The target was DNA-directed RNA polymerase subunit Rpo5 from Methanosarcina barkeri.

Target sequence: MTKFSLLDHESVPKHEIMPEGELKSVLSKYSIEKEQLPKIKVHDPVCKEIGAVVGDVVKITRISQTAGEAEYYRLVIE

Starting nanobody (VHH), numbered sequentially along the chain: QVQLQESGGGLVQPGGSLRLSCAASGFPFFLYDMSWVRQAPGEGREWVSYISFDGSRRYYARSVKGRFTIARDNVKNTLYLLMDSLKSDDTAVYYCAREANGYGGEPEFDHWGQGTQVTVSS

The predicted pose of the binder on its target:
Amino acid sequence: MTKFSLLDHESVPKHEIMPEGELKSVLSKYSIEKEQLPKIKVHDPVCKEIGAVVGDVVKITRISQTAGEAEYYRLVIE
Amino acid sequence: QVQLQESGGGLVQPGGSLRLSCAASGFPFFLYDMSWVRQAPGEGREWVSYISFDGSRRYYARSVKGRFTIARDNVKNTLYLLMDSLKSDDTAVYYCAREANGYGGEPEFDHWGQGTQVTVSS
Repeated sequence: MTKFSLLDHESVPKHEIMPEGELKSVLSKYSIEKEQLPKIKVHDPVCKEIGAVVGDVVKITRISQTAGEAEYYRLVIE
Repeated sequence: QVQLQESGGGLVQPGGSLRLSCAASGFPFFLYDMSWVRQAPGEGREWVSYISFDGSRRYYARSVKGRFTIARDNVKNTLYLLMDSLKSDDTAVYYCAREANGYGGEPEFDHWGQGTQVTVSS
């Protein structure tokens, strides 16, 4: 990876609060519990921007030219 | 229970190579960004390399760039560090670390392995 790749790296990912039904589907699909998800703190600027509160799950969607669309999930914690 | 178990360390001569492995269990490995962190005797922990959950993004500390390669296998739940052109300055205990907040800000790690010793000496 070059210096210019680091500087030009990002398209801004989409952030949204995951609806309860979609969350249940994701947890069931992977046979995981909500508390096993990676975390994001409620004071993170992203949480403030979208209005997420402790207990919400944020879905992050990143689009890259090489990997296509990737979805991340973060449980909001204090 | 979250478990991270490093292996593959050892004694090697300068210029040599090693491959470190980190076996992960007890959490959905494929959803977590991961890092390697090392600690030389008498020093604080030094971040070495990062890999995103899907492997699409990889970053390296300046001290190891061009010599080390981070990789992951989400089917085997294993993180790797391929180390080439080893120097005495690379002597350290190497830890596999799970990223707590891999989005925004400074890296923050919430779980660590027990570490594997890498010793580079002539």

All structures and binding effects described here were computed, and would need to be confirmed by experiment.

## Variant 1: N101L

When N101L was introduced into CDR3 of the binder, the predicted complex was weaker. Neither the polar asparagine form nor the hydrophobic leucine form could be placed reliably on the target, so no contact explained the loss. The starting design remained the incumbent.

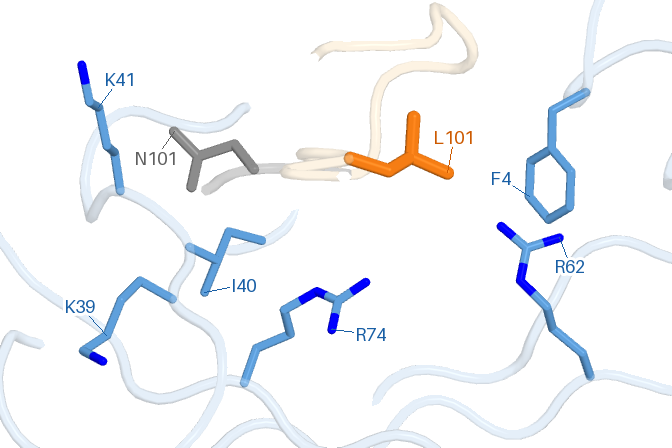
N101L with target F4, K39, I40, K41, R62 and R74, showing the old side chain in gray, the new one in orange and target residues in blue. Only one of the repeated predictions is pictured each time, with dashes for its possible hydrogen bonds; the discussion ignores those that don't recur across predictions.

## Variant 2: L31H

With L31H in CDR1, the target was expected to be held more weakly. An aliphatic side chain became a polar ring, but the binding geometry was uncertain for both, leaving the cause open. Leucine was retained.

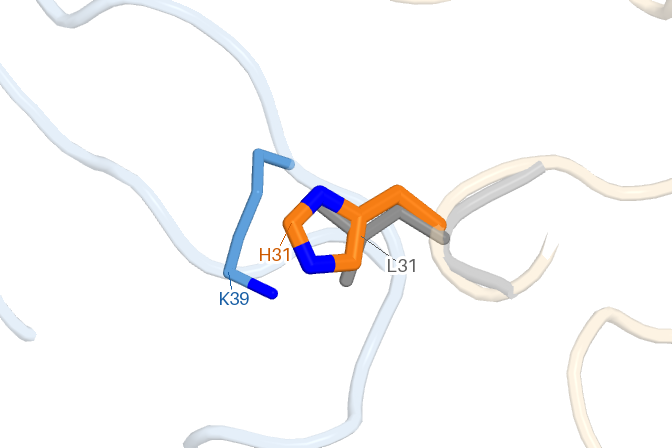
L31H near target K39, with the old binder superimposed on the new pose.

## Variant 3: R58F

Once the binder acquired R58F in CDR2, the modelled complex was about as stable as before. Exchanging a positive charge for an aromatic ring left the binding mode unresolved, and the substitution was not kept.

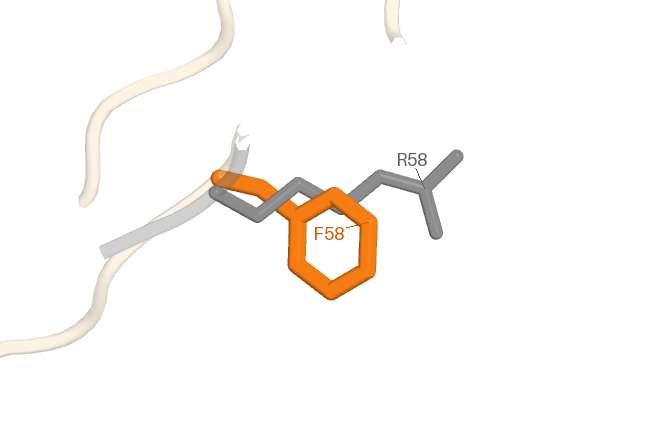
R58F, with no target residue near enough to be drawn.

## Variant 4: N101Y

The N101Y variant was predicted to associate less readily than the incumbent and was discarded. Both leucine and tyrosine had now fared worse at this CDR3 position, suggesting a preference for the smaller, polar asparagine, although no dependable structure supported that reading.

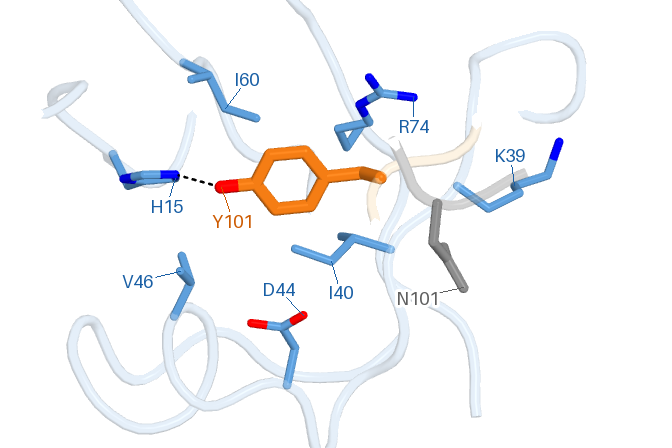
N101Y with target H15, K39, I40, D44, V46, I60 and R74.

## Variant 5: F53S

Our calculations indicated that F53S, in CDR2, disfavored complex formation. Serine removed most of the side chain's nonpolar surface, but without a credible placement for either design, no lost contact could be identified. The starting design stood.

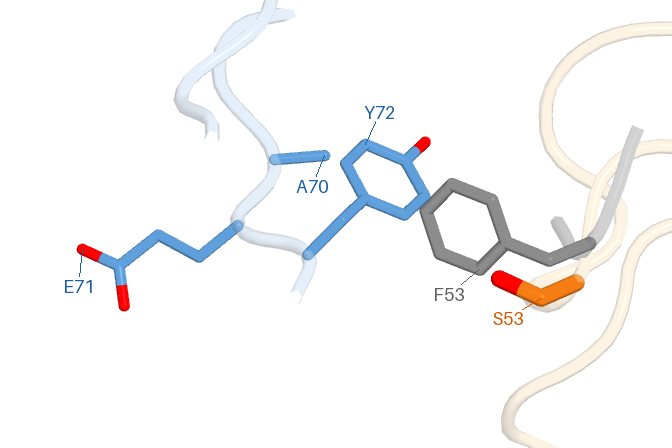
F53S beside target A70, E71 and Y72.

## Variant 6: F53L

The net result of F53L was improved predicted binding. The nanobody now took up a defined position, with its CDR2 residue L53 against target Y72. Leucine may have offered hydrophobic surface in a shape that fitted beside this ring better than phenylalanine did. This variant became the incumbent.

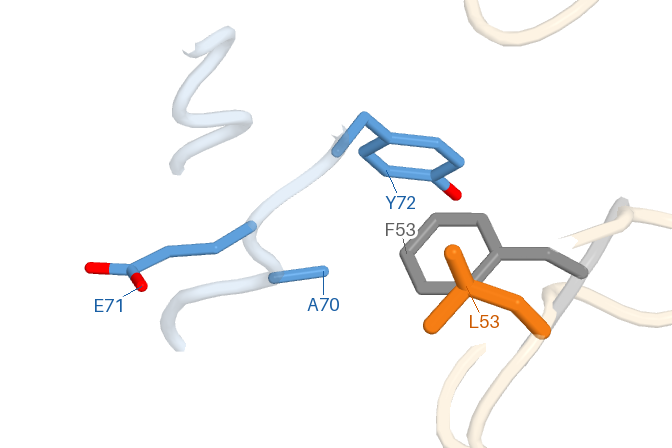
F53L beside target A70, E71 and Y72.

## Variant 7: Y32W

When Y32W was added in CDR1, the computed complex was tighter. Binder residue 32 rested against target P38 both before and after, so no new partner accounted for the gain. Aromatic faces pack well on proline, and the broader indole may have covered it better in this background. Y32W was carried forward with F53L.

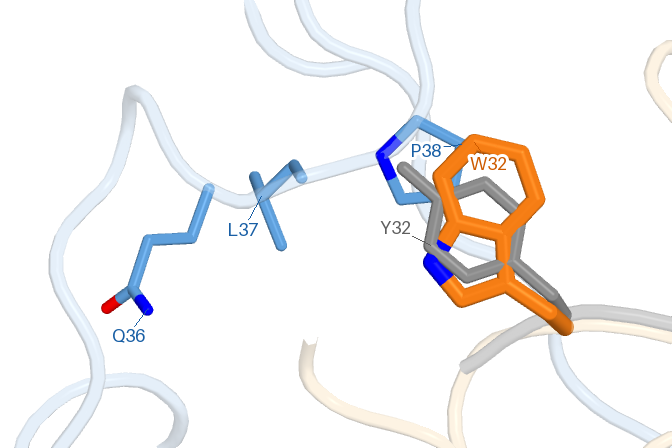
Y32W with target Q36, L37 and P38.

## Variant 8: L53S

With L53S, the target was expected to be held far more weakly. The binder's leucine had packed against target Y72, whereas the serine variant had no well-defined binding mode. Serine was probably too small and polar to replace that CDR2 contact, and leucine was kept.

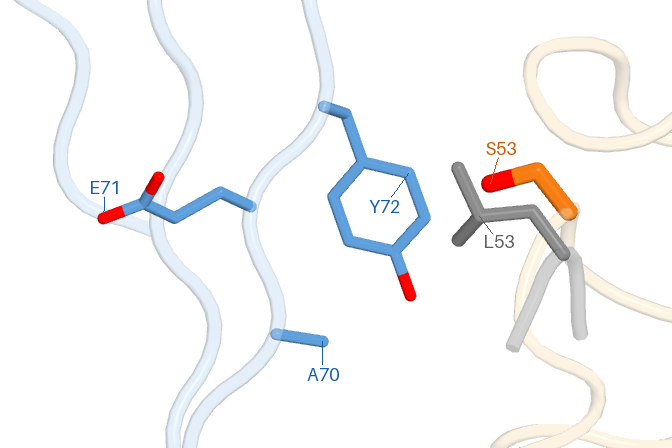
L53S beside target A70, E71 and Y72.

## Variant 9: L53Y

Once the binder acquired L53Y, the modelled complex was far less stable. The arrangement with leucine against target Y72 gave way to an uncertain one. Since a larger ring and a small polar group had both fared badly, the site appeared to favor leucine's intermediate size and branched shape. The incumbent was unchanged.

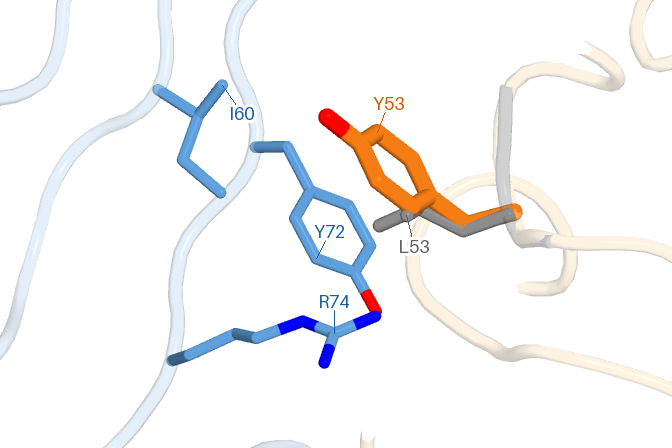
L53Y with target I60, Y72 and R74, the old binder being superimposed on the new pose.

## Variant 10: W32F

The W32F variant was predicted to associate far less readily than the incumbent. Tryptophan had lain against target P38, but with phenylalanine the nanobody could no longer be positioned reliably. An aromatic ring alone thus seemed insufficient in this part of CDR1, where the greater reach or polar groups of tryptophan and tyrosine may have mattered. Tryptophan stayed.

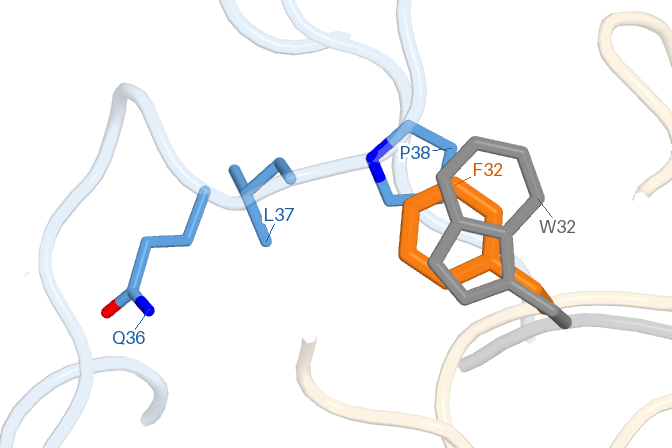
W32F with target Q36, L37 and P38.

## Variant 11: Y50E

Our calculations indicated that Y50E, in CDR2, favored complex formation. Tyrosine had packed against target K3, whereas glutamate formed a salt bridge with it. Binder Y50's hydrogen bond to target R62 was lost, but binder Y59 gained one to the same arginine. Pairing the lysine with an opposite charge plausibly contributed to the improvement. Y50E joined Y32W/F53L in the incumbent.

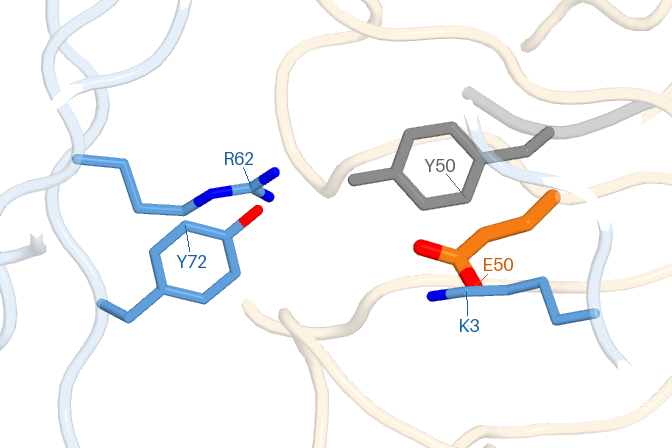
Y50E with target K3, R62 and Y72.

## Variant 12: S56D

On balance, S56D gave much poorer predicted binding and was rejected. The CDR2 serine had only grazed target A67. Aspartate formed a salt bridge with target R62, packed against S64 and Q65, and hydrogen-bonded to the Q65 backbone.

The nanobody also moved, bringing its D54 into a salt bridge with target R62, its W32 against target Q36 and its W47 against target T2. However, binder D33 lost its packing against target Y72, and binder R57 lost both its packing and its salt bridge with target E10. The new contacts apparently could not compensate for the arrangement they displaced.

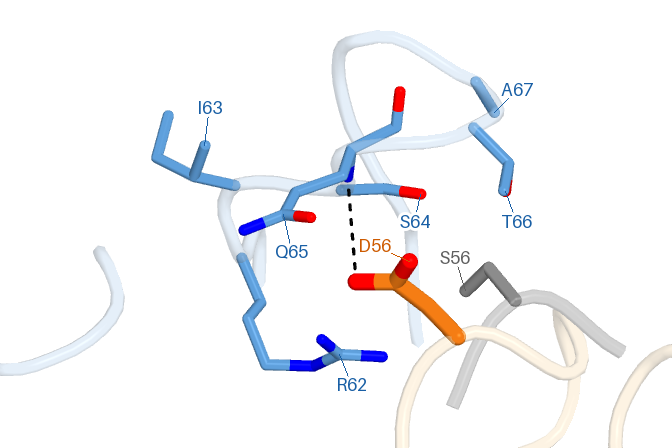
S56D alongside target R62, I63, S64, Q65, T66 and A67.

## Variant 13: W32Y

When the reversion W32Y was introduced, the predicted complex was about as tight as before. Tyrosine kept the CDR1 contact with target P38, but the binder shifted. Its L31 met target L37, its N101 hydrogen-bonded to target D44, and its Y103 backbone hydrogen-bonded to target R62. In exchange, it lost the packing of its L31 against target Y73 and of its R57 against target E10, along with its E50 salt bridge to target K3.

These changes may have offset one another, and tryptophan's earlier advantage seemed to depend on the surrounding sequence. The incumbent kept W32.

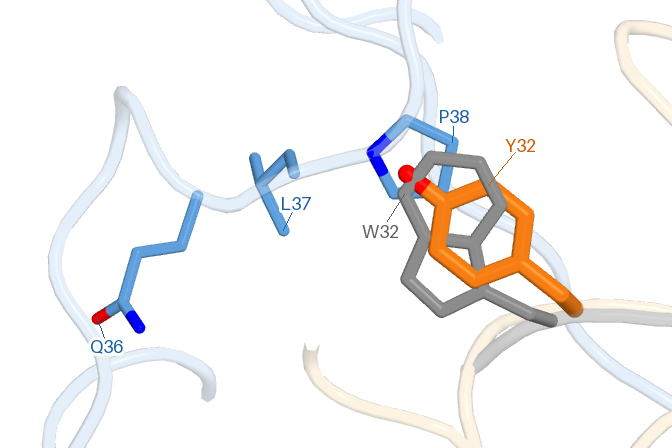
W32Y with target Q36, L37 and P38.

## Variant 14: D54M

With D54M in CDR2, the target was expected to be held far more weakly. Aspartate had made only marginal contact with target E69 and A70, yet methionine left the binding mode undefined. Those contacts did not explain so large a loss. Aspartate, which was retained, may instead have supported the loop's conformation, as it often does in turns.

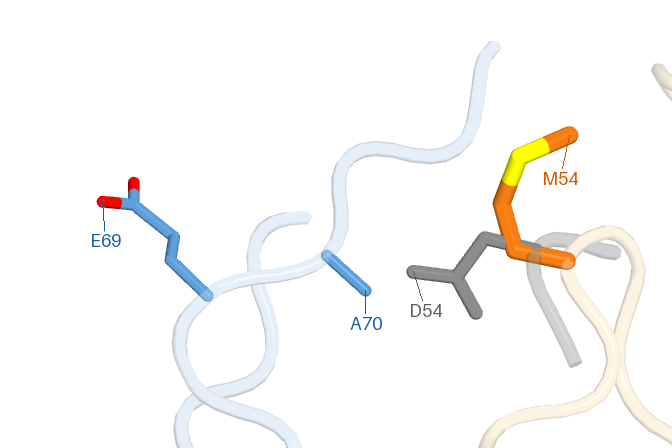
D54M near target E69 and A70.

## Variant 15: E106T

Once the binder acquired E106T in CDR3, the modelled complex was less stable. Glutamate had packed against target T2, while threonine made no persistent target contact. Binder Y59 moved from target L7 to K3 and F4, and binder N101 gained a hydrogen bond to the target K39 backbone. Binder L31 and R57 lost their packing against target Y73 and E10, respectively. Threonine was perhaps too short to reach the target's N-terminus, and it was not adopted.

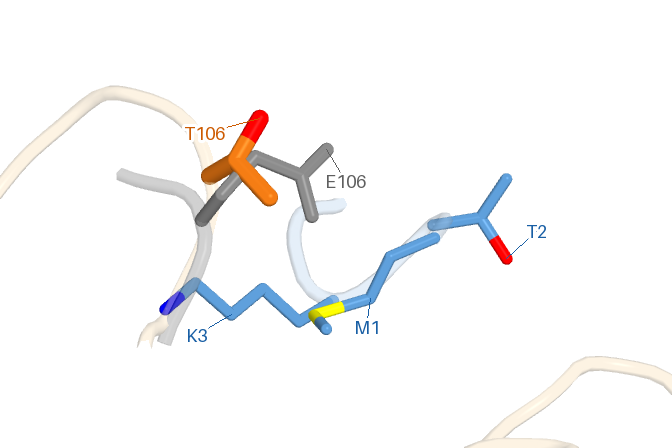
E106T with target M1, T2 and K3.

## Variant 16: L53F

The L53F revertant was predicted to associate far less readily than the incumbent and was dropped. Replacing the leucine that lay against target Y72 again left the nanobody without a reliable placement, even with Y32W/Y50E present. Because phenylalanine is also hydrophobic, side-chain shape appeared to matter in addition to nonpolar character.

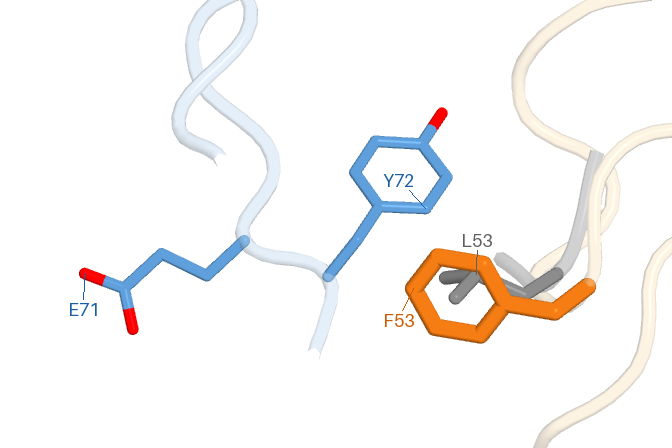
L53F beside target E71 and Y72.

## Variant 17: Y103D

Our calculations indicated that Y103D disfavored complex formation. The CDR3 tyrosine had spanned target P13, H15, I60 and R62 and hydrogen-bonded to H15, whereas aspartate touched only I60. The binder shifted, losing its E50 salt bridge with target K3 and its R57 packing and salt bridge with target E10. Despite the nearby arginine, this patch seemed better served by a broad ring than by a short acid, and tyrosine was kept.

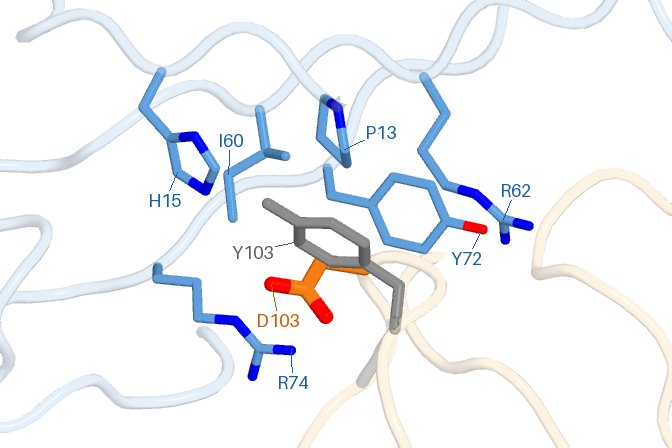
Y103D among target P13, H15, I60, R62, Y72 and R74.

## Variant 18: F30E

The overall effect of F30E, in CDR1, was poorer predicted binding. Both side chains packed against target Y30. Binder L31, Y59 and E106 gained contacts with target Y30, L6 and M1, respectively, but binder P28 left target Q36, and binder R57 lost its hydrogen bond to the target R62 backbone. A carboxylate was probably a poorer partner than a phenyl ring for the target's tyrosine. The incumbent stood.

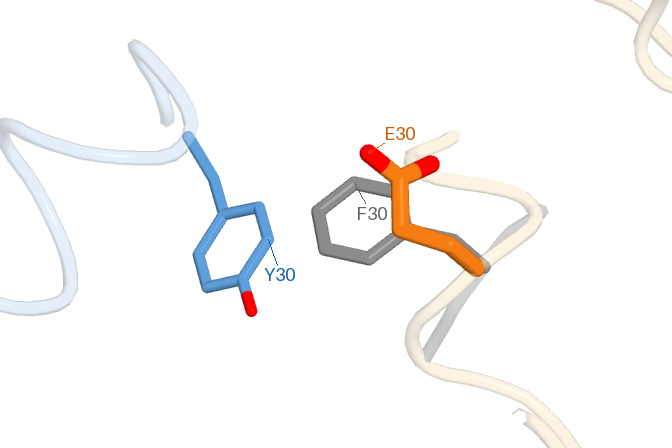
Binder substitution F30E beside target Y30.

## Variant 19: E50D

When E50D was introduced into CDR2, the computed complex was slightly tighter. Aspartate preserved the salt bridge with target K3 and also packed against that lysine. Binder Y59 gained contact with target L6, and binder E106 formed a hydrogen bond to the target K3 backbone. The shorter acid may have let the target's N-terminal helix settle closer. The substitution was adopted.

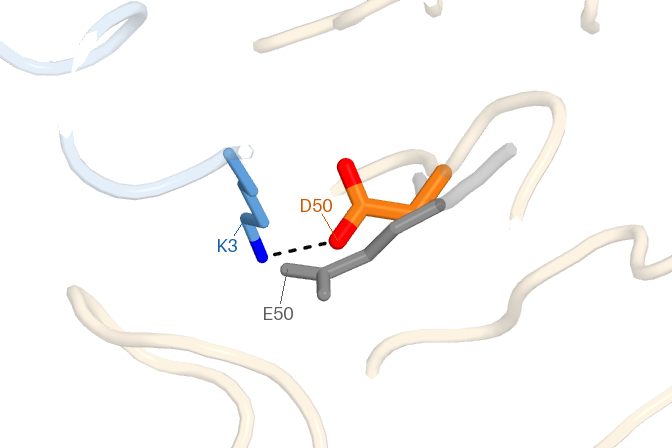
E50D beside target K3.

## Final design and interface requirements

The best design was Y32W/Y50D/F53L relative to the starting nanobody. It was predicted to bind far better than the start, although its interface was modelled with only moderate confidence.

Final sequence: QVQLQESGGGLVQPGGSLRLSCAASGFPFFLWDMSWVRQAPGEGREWVSDISLDGSRRYYARSVKGRFTIARDNVKNTLYLLMDSLKSDDTAVYYCAREANGYGGEPEFDHWGQGTQVTVSS

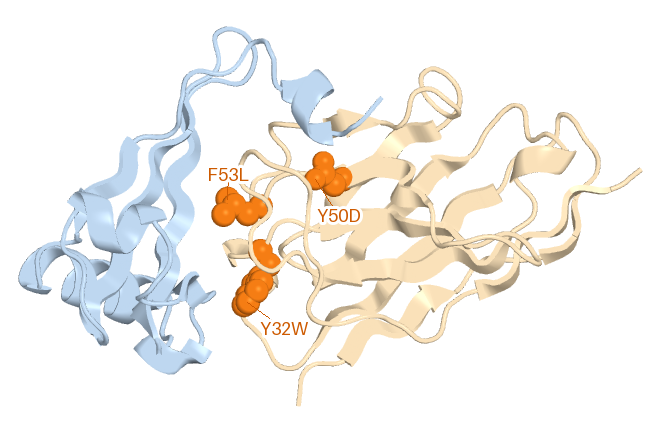
The whole final complex, with the target in pale blue, the binder in pale orange and the Y32W/Y50D/F53L side chains as orange spheres.

The predictions favored a binder that combined closely fitted packing with complementary charges. Against the target's strands, the clearest preference was for leucine at binder position 53, beside target Y72. Tyrosine at binder position 103 covered target P13, H15, I60, R62 and Y72. In CDR1, the calculations favored phenylalanine at position 30 against target Y30, and tryptophan or, depending on background, tyrosine at position 32 against target P38.

At the target's N-terminus, they favored an acid at binder position 50 to pair with target K3, with aspartate slightly ahead of glutamate, and glutamate at binder position 106 to reach target T2 and K3. The model also showed salt bridges from binder D33, R57 and E99 to target R62, E10 and K3, respectively, and binder Y59 lying along target K3, L6 and L7, although these binder positions were never varied.

The predictions argued against serine, phenylalanine or tyrosine at binder position 53, phenylalanine at 32, acids in place of the rings at 30 and 103, and threonine at 106. Histidine at 31 and leucine or tyrosine at 101 were also disfavored, though tested only in the starting design. Finally, they favored keeping binder D54 and S56: both made little contact with the target, yet D54M and S56D each caused a large loss in predicted binding, the latter despite new salt bridges.